# A minibinder against a Bacteroidales NUDIX hydrolase

Target, a NUDIX hydrolase from Bacteroidales: MSQRETFDYCPRCGADRLEAHGIKAQHCQRCGFTYYHNPSAAVALLVRDLRGRLLVATRGKEPAKGTLDLPGGFVDKGETGEEAAQRELYEESGLRLPTEQFVYAFSLPNSYLYSDFLVPTLDLFYIVQLPSEMPTVRAMDDVAQLSWLTPAEIDPSRFGLISIRQGIARYLSSLAD

Starting binder: GPSPFLDEDGRLRKNPRAREWLTILLIQIIPSQAEEIAEAAKAGDDERLAALYRENRDDIEAILDSR

Predicted starting complex, target first:
Amino acid sequence: MSQRETFDYCPRCGADRLEAHGIKAQHCQRCGFTYYHNPSAAVALLVRDLRGRLLVATRGKEPAKGTLDLPGGFVDKGETGEEAAQRELYEESGLRLPTEQFVYAFSLPNSYLYSDFLVPTLDLFYIVQLPSEMPTVRAMDDVAQLSWLTPAEIDPSRFGLISIRQGIARYLSSLAD
Amino acid sequence: GPSPFLDEDGRLRKNPRAREWLTILLIQIIPSQAEEIAEAAKAGDDERLAALYRENRDDIEAILDSR
């Protein structure tokens, strides 16, 4: 089946009159319905222990089940990126930290494929510096395993999601400077 | 006005596009559930999709009213 991100017919009136409205939208010439292709916001977390180890997850669900990932997830309606980062870290690892400890670093675009549906995202990367060495964590939610890895142990090619792989590579490069 | 997705009995309309249209809109509104929504659509689980529509009706209708 083809990948689906946009409408083929107007969902408001049923007409085959949808046209591109710039690069961001579809517009129905019959009823005036406009659909904007906004990416969803997501967060990815670079959580560092006292010695510079990074908290790395093993994905427990599709897409890319069994590959490495960073803690994170979608930003819910009404949340700041920092609030989403705080919630996702707690839900996935049991670590509970105030939002002030989540420091925005950079963003990268991504697309997730769920069955036949593409979900474009903007992935916001946050850095968290912990004051202790390898604090206890519990793999929870959709995470199969959590591990503390040194920078030398991290191989970006093991990360199955393209934006996370790129974000890891970018992060590791910043350490070499 | 009448729902483009549900009939008078609250079931997903038999319009072959209704499932796909609703799936696209639901994923936009609650992307954290995208895997569950996409799987329900693939499996033809119209009861689950209709339930999600009812839970998110105001947001879906706001999108459909966009100009």
């Amino acid at each position: 089946m083809s990948q689906r991100e946009t409408f083929d017919y107007c969902p408001r009136c049923g007409a085959d009159r949808l046209e591109a409205h710039g690069i961001k939208a579809q517009h129905c010439q019959r009823c005036g319905f406009t659909y904007y292709h906004n990416p969803s916001a997501a967060v990815a977390l670079l959580v560092r222990d006292l010695r510079g180890r990074l908290l790395v997850a093993t994905r427990g669900k599709e897409p890319a089940k069994g590959t490495l990932d960073l803690p994170g997830g979608f930003v819910d309606k009404g949340e700041t990126g920092e609030e989403a980062a705080q919630r996702e870290l707690y839900e996935e690892s049991g670590l509970r930290l105030p939002t002030e400890q989540f420091v925005y670093a950079f963003s990268l675009p991504n697309s997730y494929l769920y069955s036949d549906f593409l979900v474009p995202t903007l992935d916001l990367f946050y850095i968290v510096q912990l004051p202790s060495e390898m604090p206890t964590v519990r793999a929870m939610d959709d995470v199969a395993q959590l591990s503390w890895l040194t920078p030398a142990e991290i191989d970006p090619s093991r990360f199955g999601l393209i934006s996370i792989r790129q974000g890891i590579a970018r992060y590791l490069s910043s350490l070499a400077d | 006005g009448p729902s483009p997705f549900l009939d008078e009995d609250g079931r997903l309309r038999k319009n072959p596009r209704a499932r796909e249209w609703l799936t696209i809109l639901l994923i936009q509104i609650i992307p954290s559930q995208a895997e569950e929504i996409a799987e329900a659509a693939k499996a033809g689980d119209d009861e689950r999709l209709a339930a999600l529509y009812r839970e998110n009706r105001d947001d879906i209708e706001a999108i459909l009213d966009s100009r």

Every structure and binding effect described here was predicted by computation rather than measured.

## Helix 2 and the target's Tyr114

The first step changed the binder's threonine 23 to alanine and alanine 38 to isoleucine, and predicted binding stayed about the same. Ala23, in helix 1, still touched the target's Phe117, while Ile38, in helix 2, reached that ring in addition to Tyr114. The binder's Glu35 lost its contact with Tyr114, so gains may have been offset. The starting design remained the baseline, the best design so far, on which each step was built.

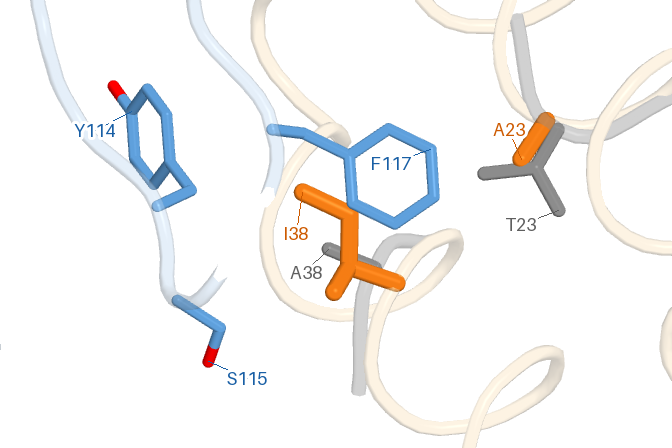
Binder alanine 38 to isoleucine and threonine 23 to alanine near the target's Tyr114, Ser115 and Phe117, with old side chains in gray, new ones in orange and target residues in blue. Throughout, dashed lines are the polar contacts of just the one model drawn; the text follows the consensus of the predictions, so the two can differ.

Replacing alanine 38 with leucine and isoleucine 63 with valine was computed to be highly unfavorable. Ala38 had rested on the target's Tyr114, and Ile63, in helix 3, on its Tyr35. The variant could not be placed reliably, leaving it unclear whether added bulk or a shortened side chain mattered more.

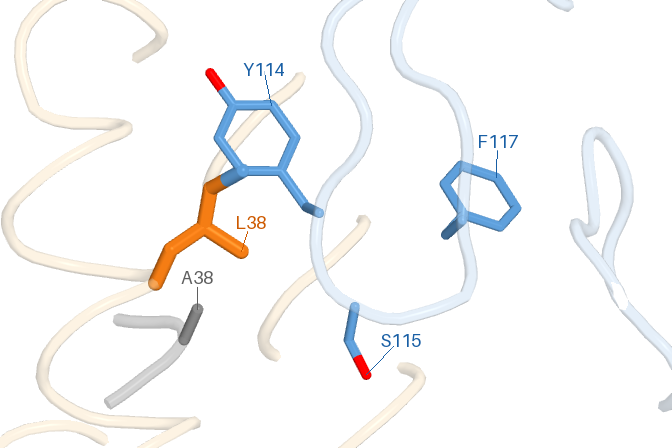
Binder alanine 38 to leucine near the target's Tyr114, Ser115 and Phe117.

With alanine 34 and alanine 38 both changed to leucine, the modelled interaction got weaker. Each leucine kept the contact with the target's Tyr114, and Leu34 added Phe74 while Leu38 added Phe117. However, the binder's Gln28 and Ser66 lost hydrogen bonds to the target's Tyr35 and Thr34. Extra bulk on helix 2 may have disturbed the fit elsewhere, a reminder that touching more residues need not help.

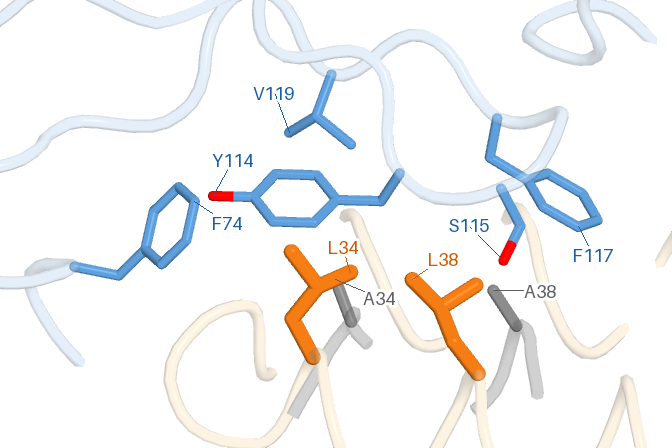
Binder alanines 34 and 38 to leucine among the target's Phe74, Tyr114 and Phe117.

## The central loop and flanking contacts

Changing isoleucine 27 to phenylalanine and proline 31 to alanine was predicted to impair binding. Ile27 had nestled against the target's Phe117 and Val119, and Pro31, in the loop after helix 1, against Ser40 and Phe74. No dependable arrangement emerged. Proline restricts the backbone, so removing it could have loosened the loop, although the bulkier residue 27 could also have been responsible.

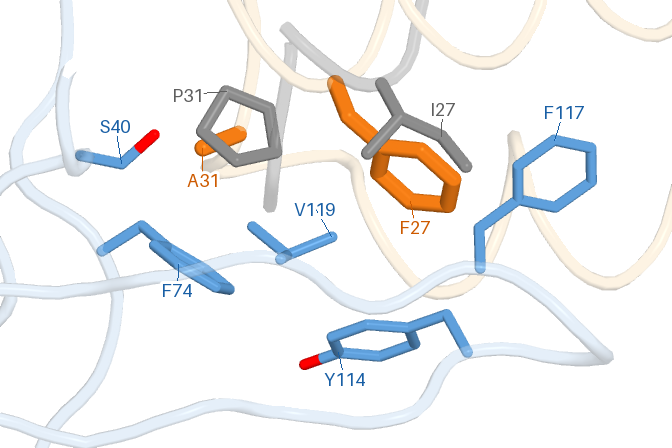
Binder isoleucine 27 to phenylalanine and proline 31 to alanine near the target's Ser40, Phe74, Phe117 and Val119.

Glutamate 35 to arginine, paired with leucine 64 to lysine, also weakened the modelled interaction. Glu35 had lain against the target's Glu62 and Tyr114, and Leu64 against Pro11 and Arg12. The new complex was too uncertain to interpret, but lysine would put a positive charge beside the target's Arg12 in place of nonpolar packing.

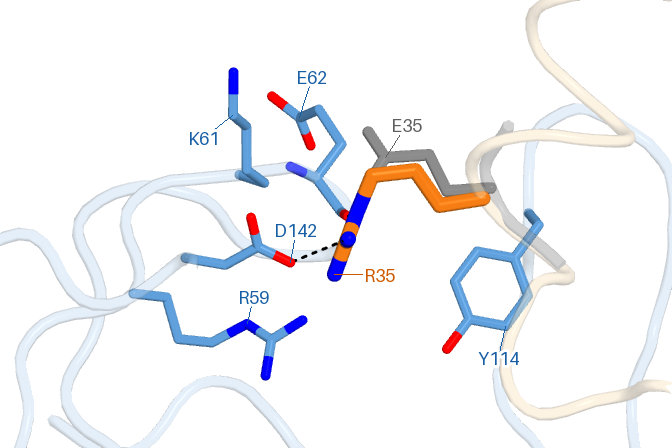
Binder glutamate 35 to arginine near the target's Lys61, Glu62, Tyr114 and Asp142.

The next step, alanine 34 to isoleucine with leucine 64 to glutamate, was predicted to impair binding severely. Again no trustworthy structure resulted. Isoleucine might have crowded the target's Tyr114, and glutamate, though opposite in charge to Arg12, would be a poor partner for Pro11. Both charges had now fared badly at binder position 64, though neither was tested alone.

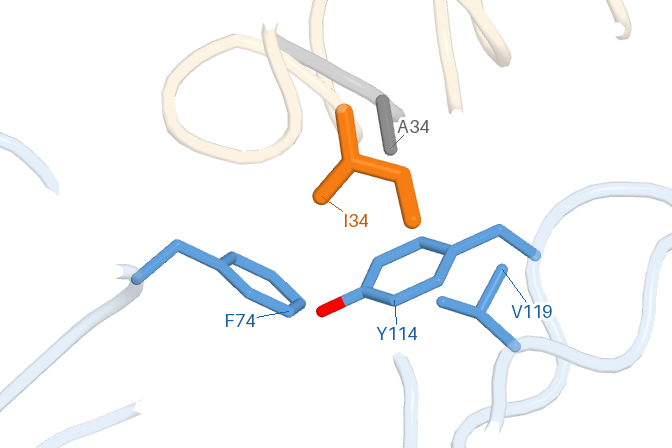
Binder alanine 34 to isoleucine beside the target's Phe74, Tyr114 and Val119.

## Around the target's Phe117

Threonine 23 to alanine, this time with alanine 41 to histidine, made the modelled interaction stronger. Ala41, in helix 2, had only grazed the target's Phe117, whereas the histidine ring settled against it. Ala23 kept its own contact with Phe117, and the binder's Gln28 gained packing on the target's Tyr35. The ring's longer reach was a plausible explanation, though His41 was not tested alone. Both replacements entered the baseline.

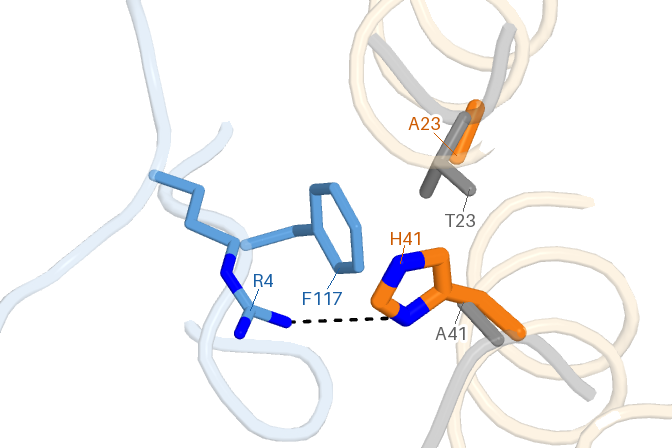
Binder alanine 41 to histidine and threonine 23 to alanine near the target's Arg4 and Phe117.

Histidine 41 to phenylalanine and leucine 64 to isoleucine left predicted binding essentially unchanged. Phe41 stayed on the target's Phe117 and also reached Arg4. Ile64 preserved the packing on Pro11 and Arg12, and its backbone formed a hydrogen bond to Arg12. Exchanging ring for ring and one branched hydrocarbon for another seemed tolerable, but neither replacement was kept.

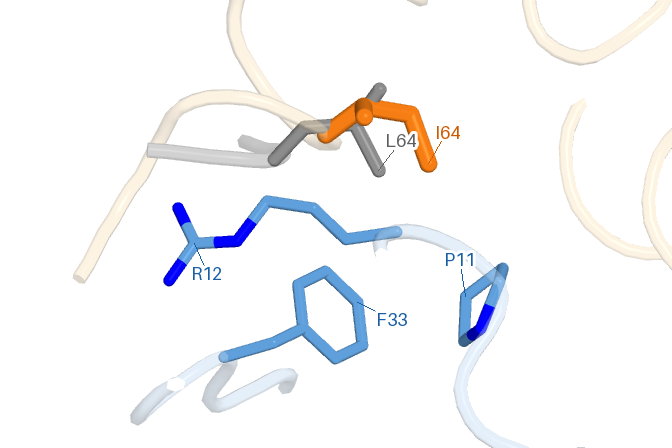
Binder leucine 64 to isoleucine beside the target's Pro11, Arg12 and Phe33.

## Helix 1, its loops and the rim

Three replacements together, arginine 17 to lysine, alanine 23 to leucine and alanine 34 to tyrosine, sharply weakened the modelled interaction. Arg17, in the loop before helix 1, had formed a salt bridge with the target's Asp8 and leaned on Tyr9. The two alanines had sat against the target's Phe117 and Tyr114. Crowding there was a reasonable suspicion, but the variant's placement was too doubtful to confirm it.

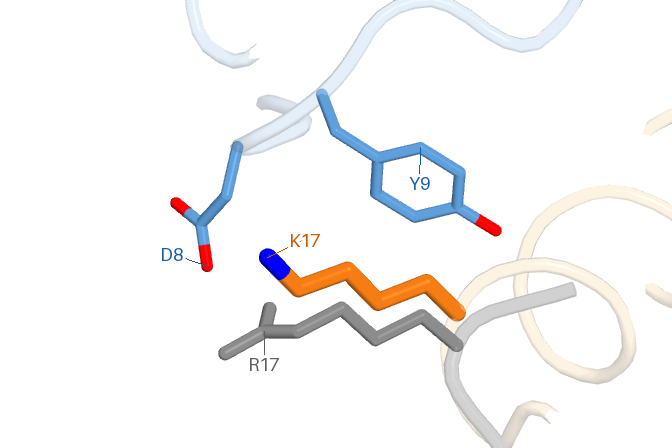
Binder arginine 17 to lysine near the target's Asp8 and Tyr9.

Glutamine 28 to leucine with proline 31 to histidine was computed to be very unfavorable. Leu28 touched the target's Phe7, Tyr35, Phe117 and Val119, but could not make glutamine's hydrogen bond to the Asn38 backbone. His31 kept the packing on Ser40 and Phe74 and hydrogen-bonded to Ser40. Meanwhile the binder shifted, its Trp21 leaving the target's Phe7 and Asp8, and its Ala23 leaving Phe117. Local gains apparently came at the expense of helix 1's seating.

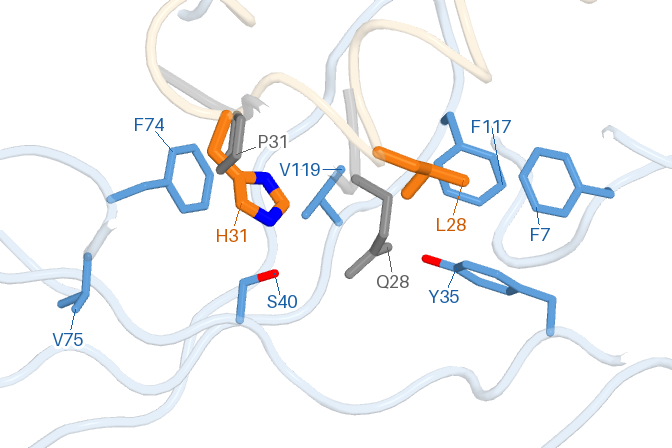
Binder glutamine 28 to leucine and proline 31 to histidine among the target's Tyr35, Ser40, Phe74 and Phe117.

Predicted binding also fell steeply with leucine 25 to glutamine, proline 31 to lysine and alanine 38 to leucine. The original residues had contacted, respectively, the target's Phe7, its Ser40 and Phe74, and its Tyr114 and Phe117. With no reliable model, the effects could not be separated, though two nonpolar contacts had been handed to polar side chains.

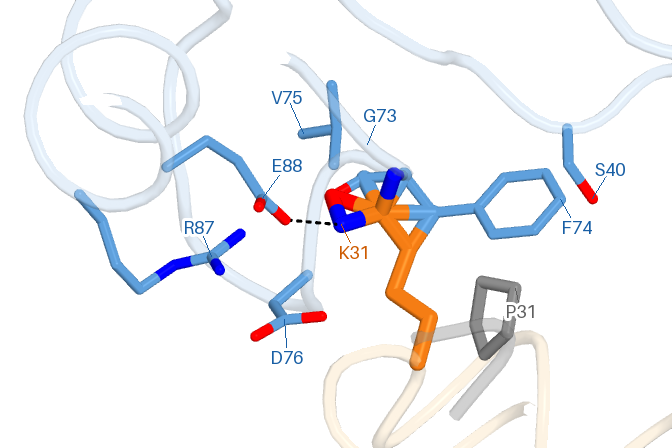
Binder proline 31 to lysine near the target's Ser40, Phe74, Val75 and Asp76.

Changing glutamate 35 to glutamine and arginine 67 to serine made little difference to the modelled interaction. Residue 35 remained on the target's Tyr114 and traded Lys61 for Glu62. At the binder's tail, serine removed a positive charge near the target's Arg12 and made a backbone hydrogen bond to Thr34. Relieving that repulsion brought no evident net benefit, and the baseline stood.

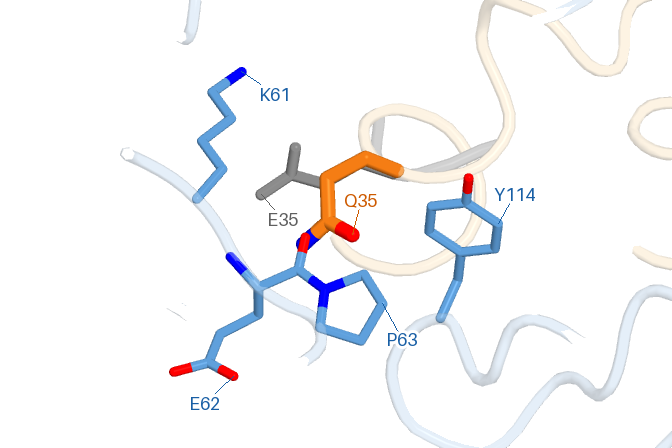
Binder glutamate 35 to glutamine near the target's Lys61, Glu62 and Tyr114.

## The target's N-terminal region

Glutamate 20 to arginine with leucine 25 to phenylalanine was computed to be roughly neutral. Residue 20 exchanged its salt bridge with the target's Arg4 for a hydrogen bond to that residue's backbone, and reached Phe117. Phe25 added the target's Pro11 and Tyr35 to the existing Phe7 contact. The binder's Trp21 and Gln28 lost hydrogen bonds, perhaps cancelling those gains, and the pair was not carried forward.

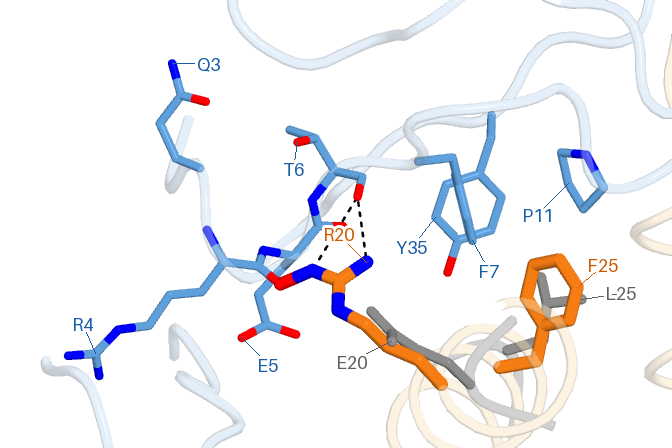
Binder glutamate 20 to arginine and leucine 25 to phenylalanine near the target's Arg4, Phe7, Pro11 and Tyr35.

Arginine 17 to tryptophan, glutamate 20 to lysine and isoleucine 24 to phenylalanine were together predicted to improve binding. Trp17 gave up the salt bridge with the target's Asp8 and lay against Tyr9 and Gly14. Lys20 paired with the target's Glu5 instead of Arg4, and packed on Phe7 and Phe117. Phe24 retained isoleucine's contacts with those two rings and extended to Glu5, Tyr35 and His37.

The binder's Trp21 also rearranged, meeting the target's Leu18 and Tyr35 and hydrogen-bonding to the Tyr9 backbone. Broad, flat side chains probably suited this aromatic surface, but no single replacement could take the credit. All three joined the baseline.

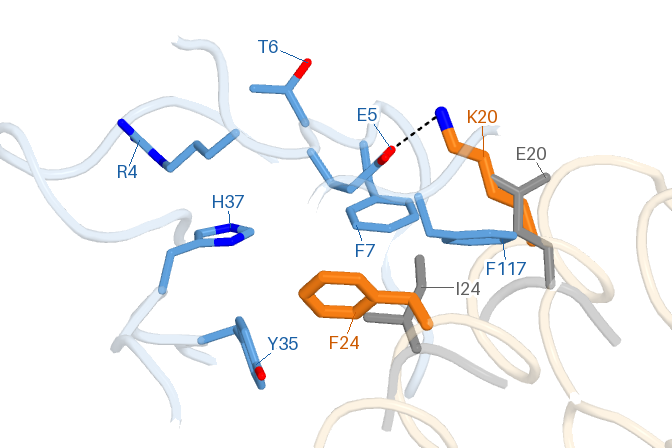
Binder isoleucine 24 to phenylalanine and glutamate 20 to lysine near the target's Glu5, Phe7, Tyr35, His37 and Phe117.

## The target's charged loops and Tyr35

The modelled interaction got stronger with glutamate 35 to arginine and aspartate 59 to tryptophan. Arg35 stayed on the target's Tyr114, reached Lys61, hydrogen-bonded to the Glu62 backbone and formed a salt bridge with Asp142, despite the like-charged Arg59 nearby. In helix 3, Trp59 replaced a salt bridge to the target's Lys77 with packing, which lysine's long hydrocarbon stem allows.

Both replacements were kept. Arg35 had earlier been part of an unfavorable pair, which suggested that its partner then, Lys64, or the different baseline had been the problem.

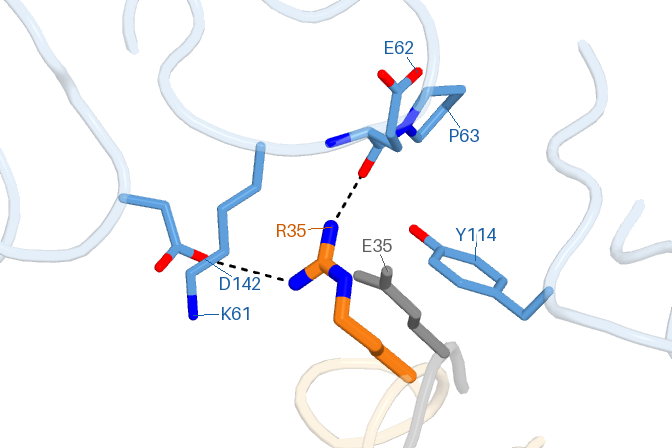
Binder glutamate 35 to arginine among the target's Lys61, Glu62, Tyr114 and Asp142.

Alanine 23 to isoleucine with leucine 25 to phenylalanine was computed to be unfavorable. Phe25 kept leucine's contact with the target's Tyr35 and added Pro11, but Ile23 lost Phe117 and found no stable partner. The binder's Pro16, Trp17 and Ile30 also lost contacts. Since Phe25 had appeared in a neutral pair, bulk at position 23 was the likelier cause, and the baseline was retained.

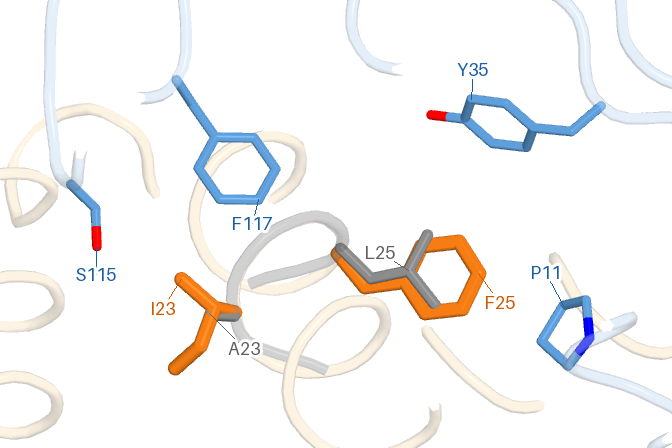
Binder leucine 25 to phenylalanine and alanine 23 to isoleucine near the target's Pro11, Tyr35 and Phe117.

## What the target wanted from a binder

The best design carried Trp17, Lys20, Ala23, Phe24, Arg35, His41 and Trp59. Its interface was modelled with confidence, and its predicted binding was far stronger than that of the starting design.

Final binder: GPSPFLDEDGRLRKNPWARKWLAFLLIQIIPSQAREIAEAHKAGDDERLAALYRENRDWIEAILDSR

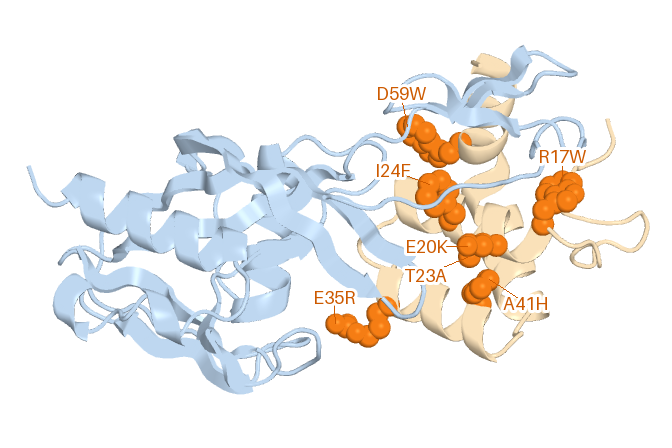
The final complex, with the target in pale blue, the binder in pale orange and side chains that differ from the start as orange spheres.

The predictions favored aromatic side chains at binder positions 17, 21 and 24, covering the target's Phe7, Tyr9, Pro11 and Tyr35. Around the target's Tyr114 and Phe117, they favored small residues at binder positions 23, 34 and 38, with Ile27 alongside and a ring at 41. At the edges, they favored long positive side chains at 20 and 35, reaching the target's Glu5 and Asp142, and tryptophan at 59 against its Lys77. Binder Pro31 on the target's Phe74, and nonpolar residues at 25, 63 and 64, completed the interface.

The predictions argued against enlarging binder position 34, putting leucine or isoleucine at 23, using leucine at 38 (although isoleucine seemed tolerated), replacing Pro31 and placing a charge at 64. Because every step combined replacements, these preferences remained inferences from patterns across the variants.